Designing a minibinder against a six-bladed beta-propeller

The target is a 6-bladed beta-propeller from an unclassified member of the Acidobacteriota.

Target sequence: MANDGLVYVCNREGSRIQIYDKMGNFKKNIEVPWTPVTPPKDGKLTQSGGSAVALDFSHDPNQRLIFLVNQNNAQVEIIDRQSGKILSSFGRPGSFPGQFNQAHGIAVDSKDNVYIAENRGRRVHKFRVVNP

Starting binder sequence, the first running best: QNYPRRRSRQPLSPNITLEIEMVELPRGGVYVVTFEDGDDVVVFVIRTSDDDDDDDAEIVYVVVVRR

A model of the two together, with the target as the first chain:
């Protein structure tokens, strides 16, 4: 739940974040489109499991950003919470730091470092933003 | 348990760089992965598959604690 009382629900296979107030009334959706990013294996996509899988918020007082795990696209998407606009993204399929085999779990610490755990890669990543 | 951590940097935008730290876990176990950054402690509890042809992992628990 965001600090303004809005509840954000990931609908993995429904490709959206559903937003409710704390009384349970539906408010809006944020669409999370995806496209295949790896060749299929045995007729199945290897990056799969949904586009809106998990999210967490930035730790500024207004929680301006959503960090959203797009498991289908092997990315973390950075979303403006108020507008629902996707501002940026990072990640791609692979096994090196910053690459994912099914990005899945997320945590965000008080400094807005982002932590991603993989569903298929046996890896956890910490991302820290560094300004030049 | 201290598993080797790999590090990398990549651009996010022209003026912003992501510094990345990665931990890879063995197969066939339950592992506690801890990151400390100042007063923050982030803990993942992860179960990994014992199957040689499958790298599946299950996230059992995630906690962020500010001390």
């Amino acid at each position: 739940m965001a600090n303004d009382g809005l509840v954000y629900v990931c609908n993995r296979e429904g490709s959206r974040i559903q937003i409710y107030d704390k009384m349970g009334n539906f408010k809006k959706n944020i669409e999370v489109p995806w496209t295949p990013v790896t060749p299929p294996k045995d007729g199945k996509l290897t990056q799969s499991g949904g586009s809106a899988v998990a999210l967490d918020f930035s730790h500024d007082p207004n929680q301006r950003l959503i960090f959203l795990v797009n498991q289908n696209n092997a990315q973390v998407e950075i979303i403006d919470r108020q507008s629902g606009k996707i501002l940026s993204s990072f990640g791609r399929p692979g096994s090196f730091p910053g690459q994912f085999n099914q990005a899945h779990g997320i945590a965000v610490d008080s400094k807005d470092n982002v932590y991603i755990a993989e569903n298929r890669g046996r890896r956890v990543h910490k991302f820290r933003v560094v300004n030049p | 348990q201290n598993y080797p951590r790999r590090r990398s940097r990549q651009p996010l935008s022209p003026n912003i760089t992501l510094e990345i730290e990665m931990v890879e876990l063995p197969r066939g176990g339950v592992y506690v992965v801890t990151f400390e950054d100042g007063d923050d402690v982030v803990v993942f509890v992860i179960r990994t598959s014992d199957d040689d042809d499958d790298d599946d992992a299950e996230i059992v628990y995630v906690v962020v604690v500010r001390r």

All structures and binding outcomes described here were computed by a structure prediction model, and none was measured in the laboratory.

1. Candidate 1 carried three edits: P26->A in a loop, F44->W in strand 4 and D56->E in a loop. This binder was predicted to bind more strongly than the running best, and it became the new running best. In the binder, F44 had rested against the target's Y115, A117 and V124; W44 kept all three and also reached G105 and I106. Residue 56 kept its salt bridge with the target's R120 and gained side-chain contact with it, while residue 26 touched R122 only lightly before and after. The larger aromatic ring probably covered more of this apolar patch, but the three edits came together and none can be credited alone.

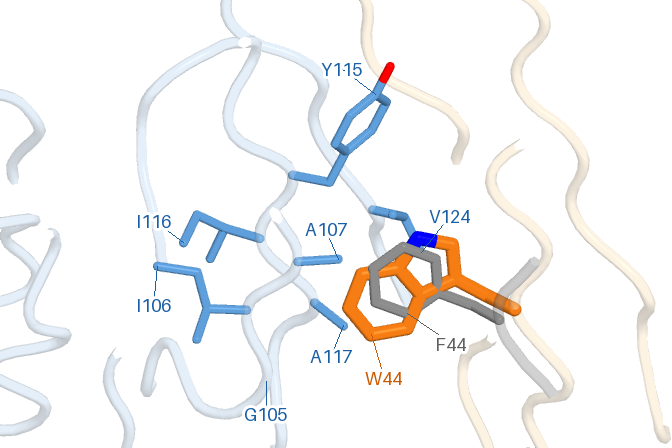
F44->W in the binder, with the old side chain in gray, the new one in orange and target residues, including G105, I106, Y115, A117 and V124, in blue. In every panel, a dashed line is a polar contact in that particular model; only those that persist from model to model count as bonds in the text.

2. Candidate 2 added V42->W in strand 4 and D53->Q in a loop. The predicted verdict on this pair was strongly reduced binding, so the running best stayed in place. The binder's V42 had sat against the target's Y115, and W42 held no lasting contact. D53 had only grazed the target's K44, and Q53 lost even that. Nearby, the binder's F35 gave up V124 and K126 and moved to A107. Tryptophan may simply have been too large for the space valine had filled, though D53->Q changed at the same time.

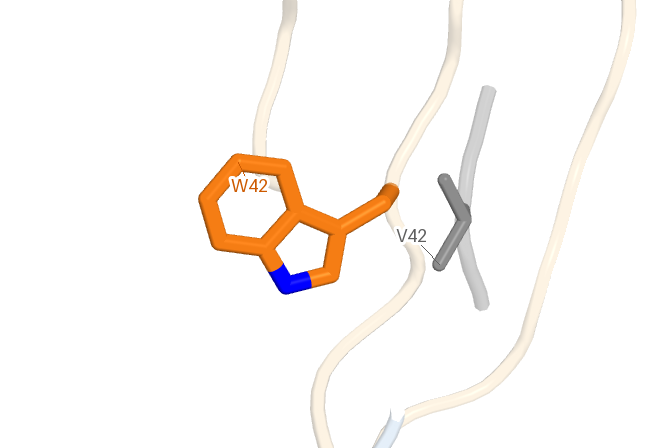
V42->W in the binder, with the old binder laid onto the new pose; no target residue is close enough to be drawn.

3. Candidate 3 added R9->M in strand 1 and D55->E in a loop. Modeling suggested that, with these edits, the binder lost much of its affinity for the target, and neither was kept. D55 had formed salt bridges with the target's K44 and R122 and a backbone-to-backbone hydrogen bond with G121. E55 kept none of these and only brushed N119 and R120. R9 had made slight contact with V130, which M9 lost. The whole binder also shifted, and R6, S8 and L12 lost contacts with P97 or F90. Glutamate has the same charge as aspartate but is longer, so the size of the acid probably mattered here; the share owed to R9->M is unknown.

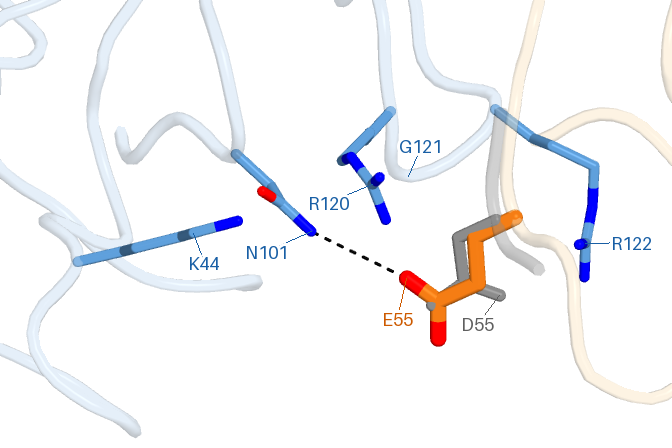
D55->E in the binder, with the target's K44, N101, R120, G121 and R122.

4. Candidate 4 added S8->A in strand 1 and E56->D, which returned residue 56 to its starting identity. This binder was predicted to bind more strongly than the running best and replaced it, so later candidates were built on A8, A26, W44 and D56. A8 rested against the target's P97 just as S8 had. E56 had bridged to R120, whereas D56 made only light contact with N119 and R120. Alanine, being less polar, may suit a proline surface better than serine, but the contacts do not really explain the gain, since a salt bridge was lost along the way.

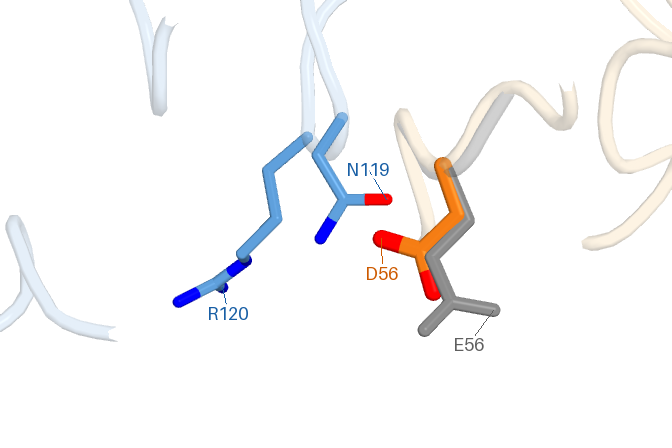
E56->D in the binder, with the target's N119 and R120.

5. Candidate 5 added N2->I in a loop, E24->Y in strand 2 and V32->T in strand 3. The predicted verdict was strongly reduced binding, and the edits were dropped. E24 had both touched the target's R123 and formed a salt bridge with it; Y24 kept the touch but lost the bridge. Residues 2 and 32 had no lasting target contact in either version. The neighboring L25 and R27 also lost contacts with R122. Replacing an acid with a neutral ring beside an arginine probably cost a favorable charge pairing, although three edits were made at once.

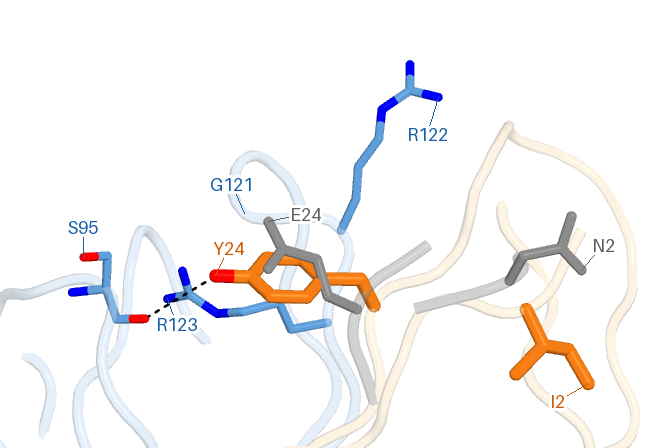
E24->Y and N2->I in the binder, with the target's S95, G121, R122 and R123.

6. Candidate 6 paired M22->A with E24->Y, both in strand 2. Modeling suggested that the binder lost a great deal of affinity for the target, and the running best did not change. M22 had lain against the target's P97, R123 and H125, and E24 had bridged to R123. The model gave no trustworthy placement for the edited binder, so its new contacts cannot be read. Removing a large apolar side chain and an acid from the same strand may have taken away too much of its hold, but the pair cannot be separated.

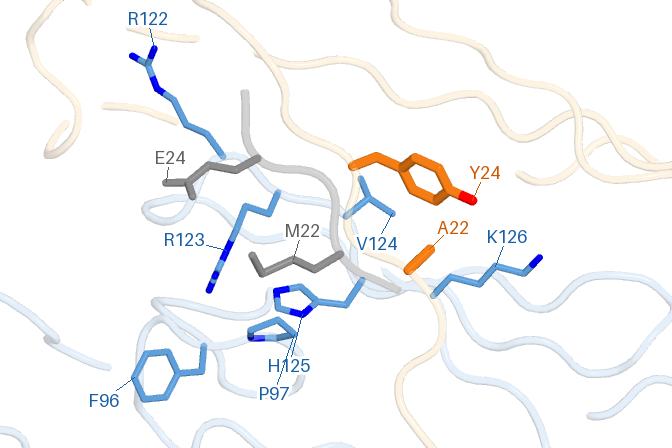
M22->A and E24->Y in the binder, with target residues including P97, R122, R123 and H125.

7. Candidate 7 combined E24->Y with A26->P, the latter restoring the starting proline in the loop. This binder was predicted to bind far more weakly than the running best, and it was set aside. Y24 still touched the target's R123 and gained a hydrogen bond to R122, but the salt bridge with R123 was gone. Residue 26 made the same faint contact with R122 as before. One new hydrogen bond apparently did not make up for the lost charge pairing, though A26->P may have contributed.

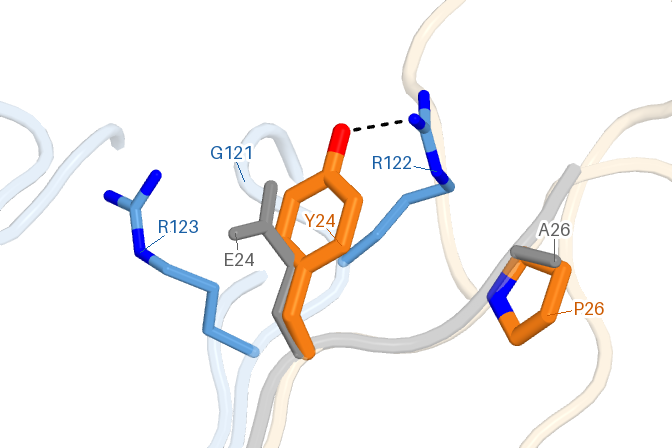
E24->Y and A26->P in the binder, with the target's G121, R122 and R123.

8. Candidate 8 carried L12->F in strand 1, M22->A in strand 2 and A26->P in the loop. The predicted verdict was reduced binding, a plain loss rather than a large one, and the running best stood. F12 kept L12's contacts with the target's I78 and F90 and added S88. A22 kept P97 and H125 but no longer reached R123, while residue 26 was little changed. The backbone hydrogen bond between the binder's D55 and G121 also disappeared. Alanine's smaller size probably explains the missing R123 contact, but the loss as a whole belongs to all three edits.

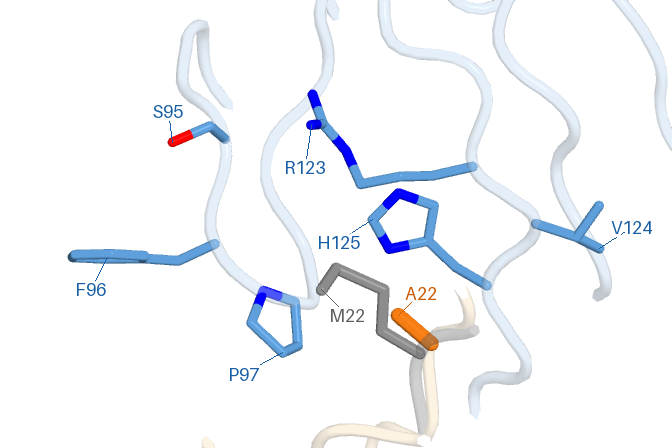
M22->A in the binder, with target residues including P97, R123 and H125.

9. Candidate 9 joined I16->V with E24->Y, both in strand 2. Modeling suggested a large loss of affinity for the target, and neither edit was carried forward. V16 stayed lightly placed near the target's V129 and V130 and also came near N131 and P132. Y24 again touched R123 without the salt bridge, and D55 lost its backbone bond with G121. The missing acid beside R123 is a likely contributor, since residue 16 kept its light contacts, but the pair does not prove it.

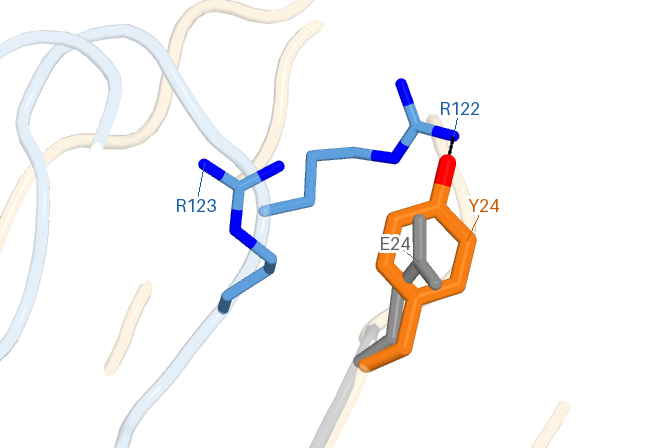
E24->Y in the binder, with the target's R122 and R123.

10. Candidate 10 put M22->A and E24->Y together with V62->H in strand 5. This binder was predicted to bind far more weakly than the running best, which remained as it was. M22 had covered the target's P97, R123 and H125, E24 had bridged to R123, and V62 had only skimmed A107. The predicted placement was too uncertain to show what replaced those contacts. Losing both apolar bulk and negative charge near R123 may again have hurt, with the effect of V62->H unresolved.

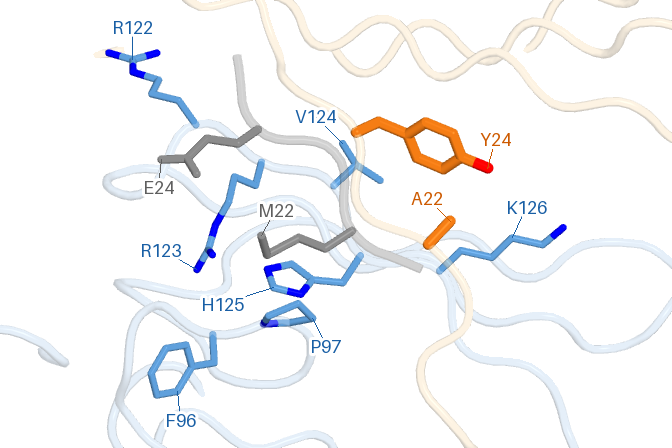
M22->A and E24->Y in the binder, with target residues including P97, R122, R123 and H125.

11. Candidate 11 carried L12->I in strand 1, L18->P in strand 2 and D40->E in strand 4. The predicted verdict was strongly reduced binding, and all three were discarded. L12 had met the target's I78 and F90, and L18 had met F90 and V129. D40 had bridged to K111 and hydrogen-bonded to S110. No reliable pose followed the edits. Proline commonly disrupts beta strands, so L18->P is a reasonable suspect, but no more than that.

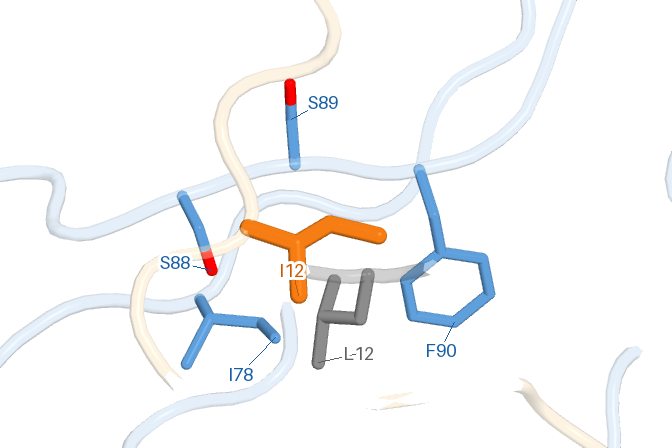
L12->I in the binder, with the target's I78, S88, S89 and F90.

12. Candidate 12 paired M22->A in strand 2 with T48->V in strand 4. Modeling suggested that the binder lost affinity for the target, by a plain margin, and the running best was retained. A22 held on to the target's P97 and H125 but lost R123. V48 kept T48's contact with R122. Elsewhere, E24 lost its salt bridge with R123, and D55 lost its backbone bond with G121. The shorter side chain at 22 probably left R123 less well covered, though T48->V cannot be ruled out as a cause.

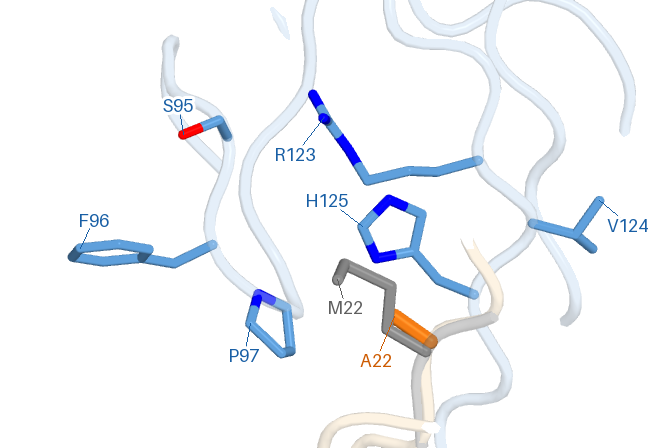
M22->A in the binder, with target residues including P97, R123 and H125.

13. Candidate 13 carried R7->E in strand 1 and T17->V in strand 2. This binder was predicted to bind more weakly than the running best, and it was not adopted. T17 had shared a backbone-to-backbone hydrogen bond with the target's V130 and touched its side chain. V17 had neither, making only slight contact with R128 and V129. R7 had grazed P97, and E7 lost that, as R6 lost its own contact there. The missing backbone pairing probably weakened this end of the strand, but the two edits were not tested apart.

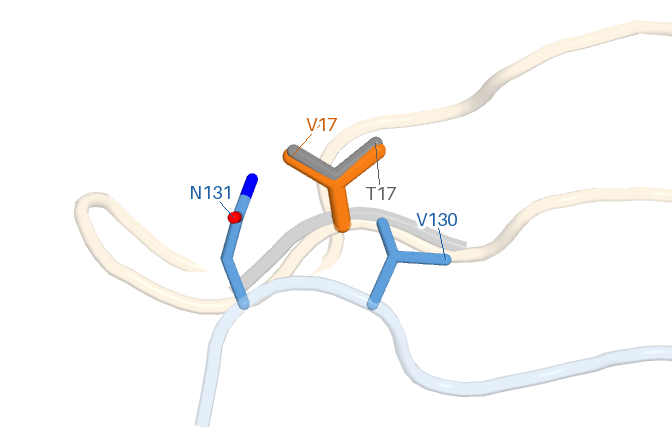
T17->V in the binder, with the target's V130 and N131.

14. Candidate 14 carried E19->R in strand 2 and E36->D in strand 3. The predicted verdict was strongly reduced binding, and the running best held. E19 had formed a salt bridge with the target's R128. R19 kept the backbone hydrogen bond and the side-chain contact but set one positive charge beside another. E36 had touched K126 slightly, and D36 did not. A new salt bridge from D39 to K111 did not rescue the candidate. Repulsion between like charges is the likely problem, with some doubt left by E36->D.

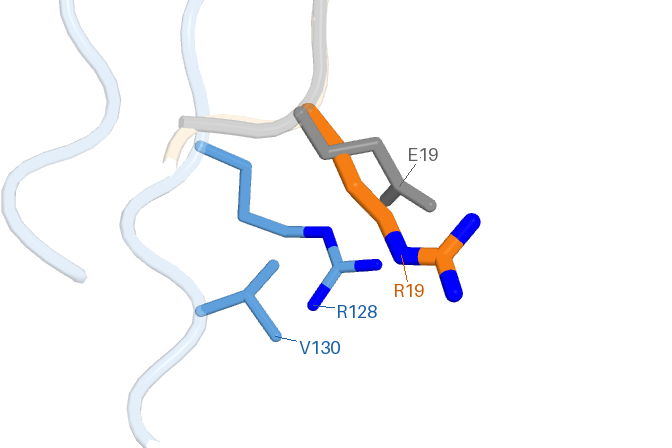
E19->R in the binder, with the target's R128 and V130.

15. Candidate 15 carried I16->V and I20->V, both in strand 2. Modeling suggested that the binder retained its affinity for the target, with about the same strength as the running best, which was left unchanged. V20 kept all of I20's contacts, with the target's P97, G98 and F127. V16 settled more firmly against V129, while E19 lost some side-chain contact with R128. Valine is only slightly smaller than isoleucine and equally apolar, which probably explains the small effect.

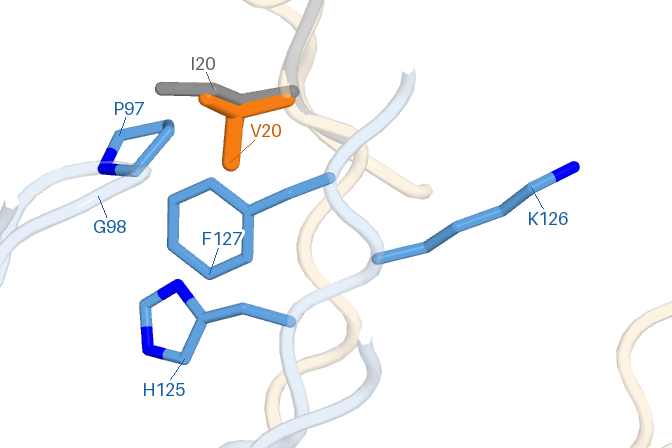
I20->V in the binder, with the target's P97, G98, H125, K126 and F127.

16. Candidate 16 carried M22->H and E24->Q in strand 2 and E36->P in strand 3. This binder was predicted to bind far more weakly than the running best, and none of the edits was kept. M22 had covered the target's P97, R123 and H125, E24 had bridged to R123, and E36 had lightly met K126. The edited complex had no dependable pose to compare. Glutamine is close to glutamate in size but carries no charge, so the lost charge may have mattered, though E36->P could also have disturbed its strand.

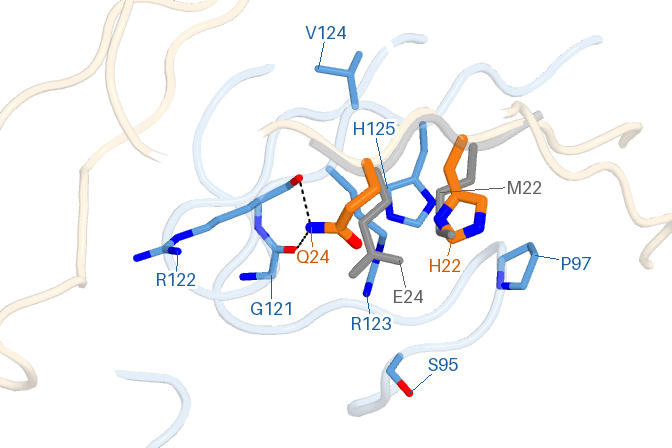
M22->H and E24->Q in the binder, with target residues including P97, R122, R123 and H125.

17. Candidate 17 carried I20->Y in strand 2, D37->W in strand 3 and A57->Y in strand 5. The predicted verdict was strongly reduced binding, and the running best stayed. I20 had lain against the target's P97, G98 and F127. D37 had bridged to K111 and K126 and hydrogen-bonded to N113, and A57 had shared a backbone hydrogen bond with N119. The model could not place the edited binder with confidence. Tryptophan cannot replace aspartate's negative charge between two lysines, a likely part of the loss, but three bulky replacements arrived together.

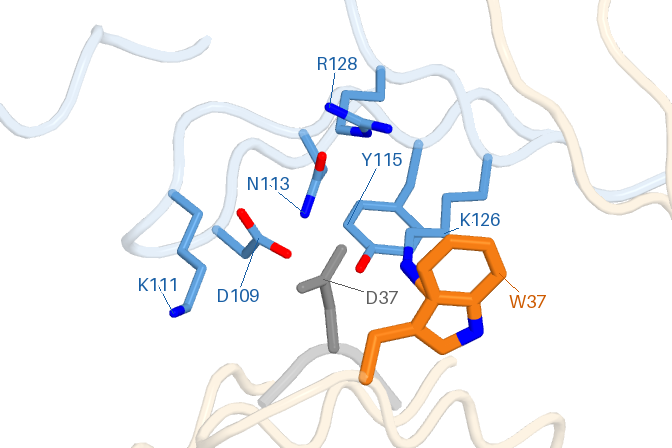
D37->W in the binder, with target residues including D109, K111, N113 and K126.

The overall best was therefore candidate 4, which differs from the starting design by S8->A, P26->A and F44->W and was predicted to bind far more strongly than it.

Final binder sequence: QNYPRRRARQPLSPNITLEIEMVELARGGVYVVTFEDGDDVVVWVIRTSDDDDDDDAEIVYVVVVRR

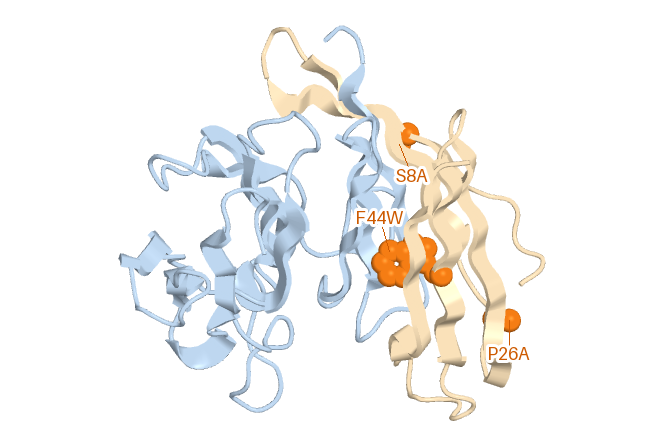
The whole final complex, with the target in pale blue, the binder in pale orange and the side chains that differ from the start as orange spheres.

What this target wants from a binder

The predictions favor a binder that matches three features of this surface. The first is positive charge. The target's K111, R122, R123, K126 and R128 were met by acids at binder positions 19, 24, 37, 40 and 55. Every candidate that lost the acid at 24 was predicted to be far weaker, whether it carried tyrosine or glutamine, though always alongside other edits. Arginine at 19 and tryptophan at 37 also came with large predicted losses. At 55, even the longer acid did, so aspartate looks the safer choice.

The second is apolar surface. Around the target's I78, F90, P97 and F127, the predictions favor leucine at 12 and 18, isoleucine or valine at 20, methionine at 22 and a small residue at 8. Alanine at 22 accompanied a predicted loss every time. Around Y115, A117 and V124, tryptophan at 44 came with a gain, while tryptophan at 42 came with a large loss, so added bulk seems to depend on position.

The third is the exposed backbone. Binder residues 17, 19, 21, 23 and 25 paired with the target strand running from R122 to V130, and this pairing is worth protecting. Proline within strands is best avoided, since both candidates that had it were predicted to fail badly, though other edits were present. Position 56 appears tolerant, as aspartate and glutamate each appeared in a candidate with predicted gains. Few edits were isolated, so these lessons are best treated as leads to test one at a time.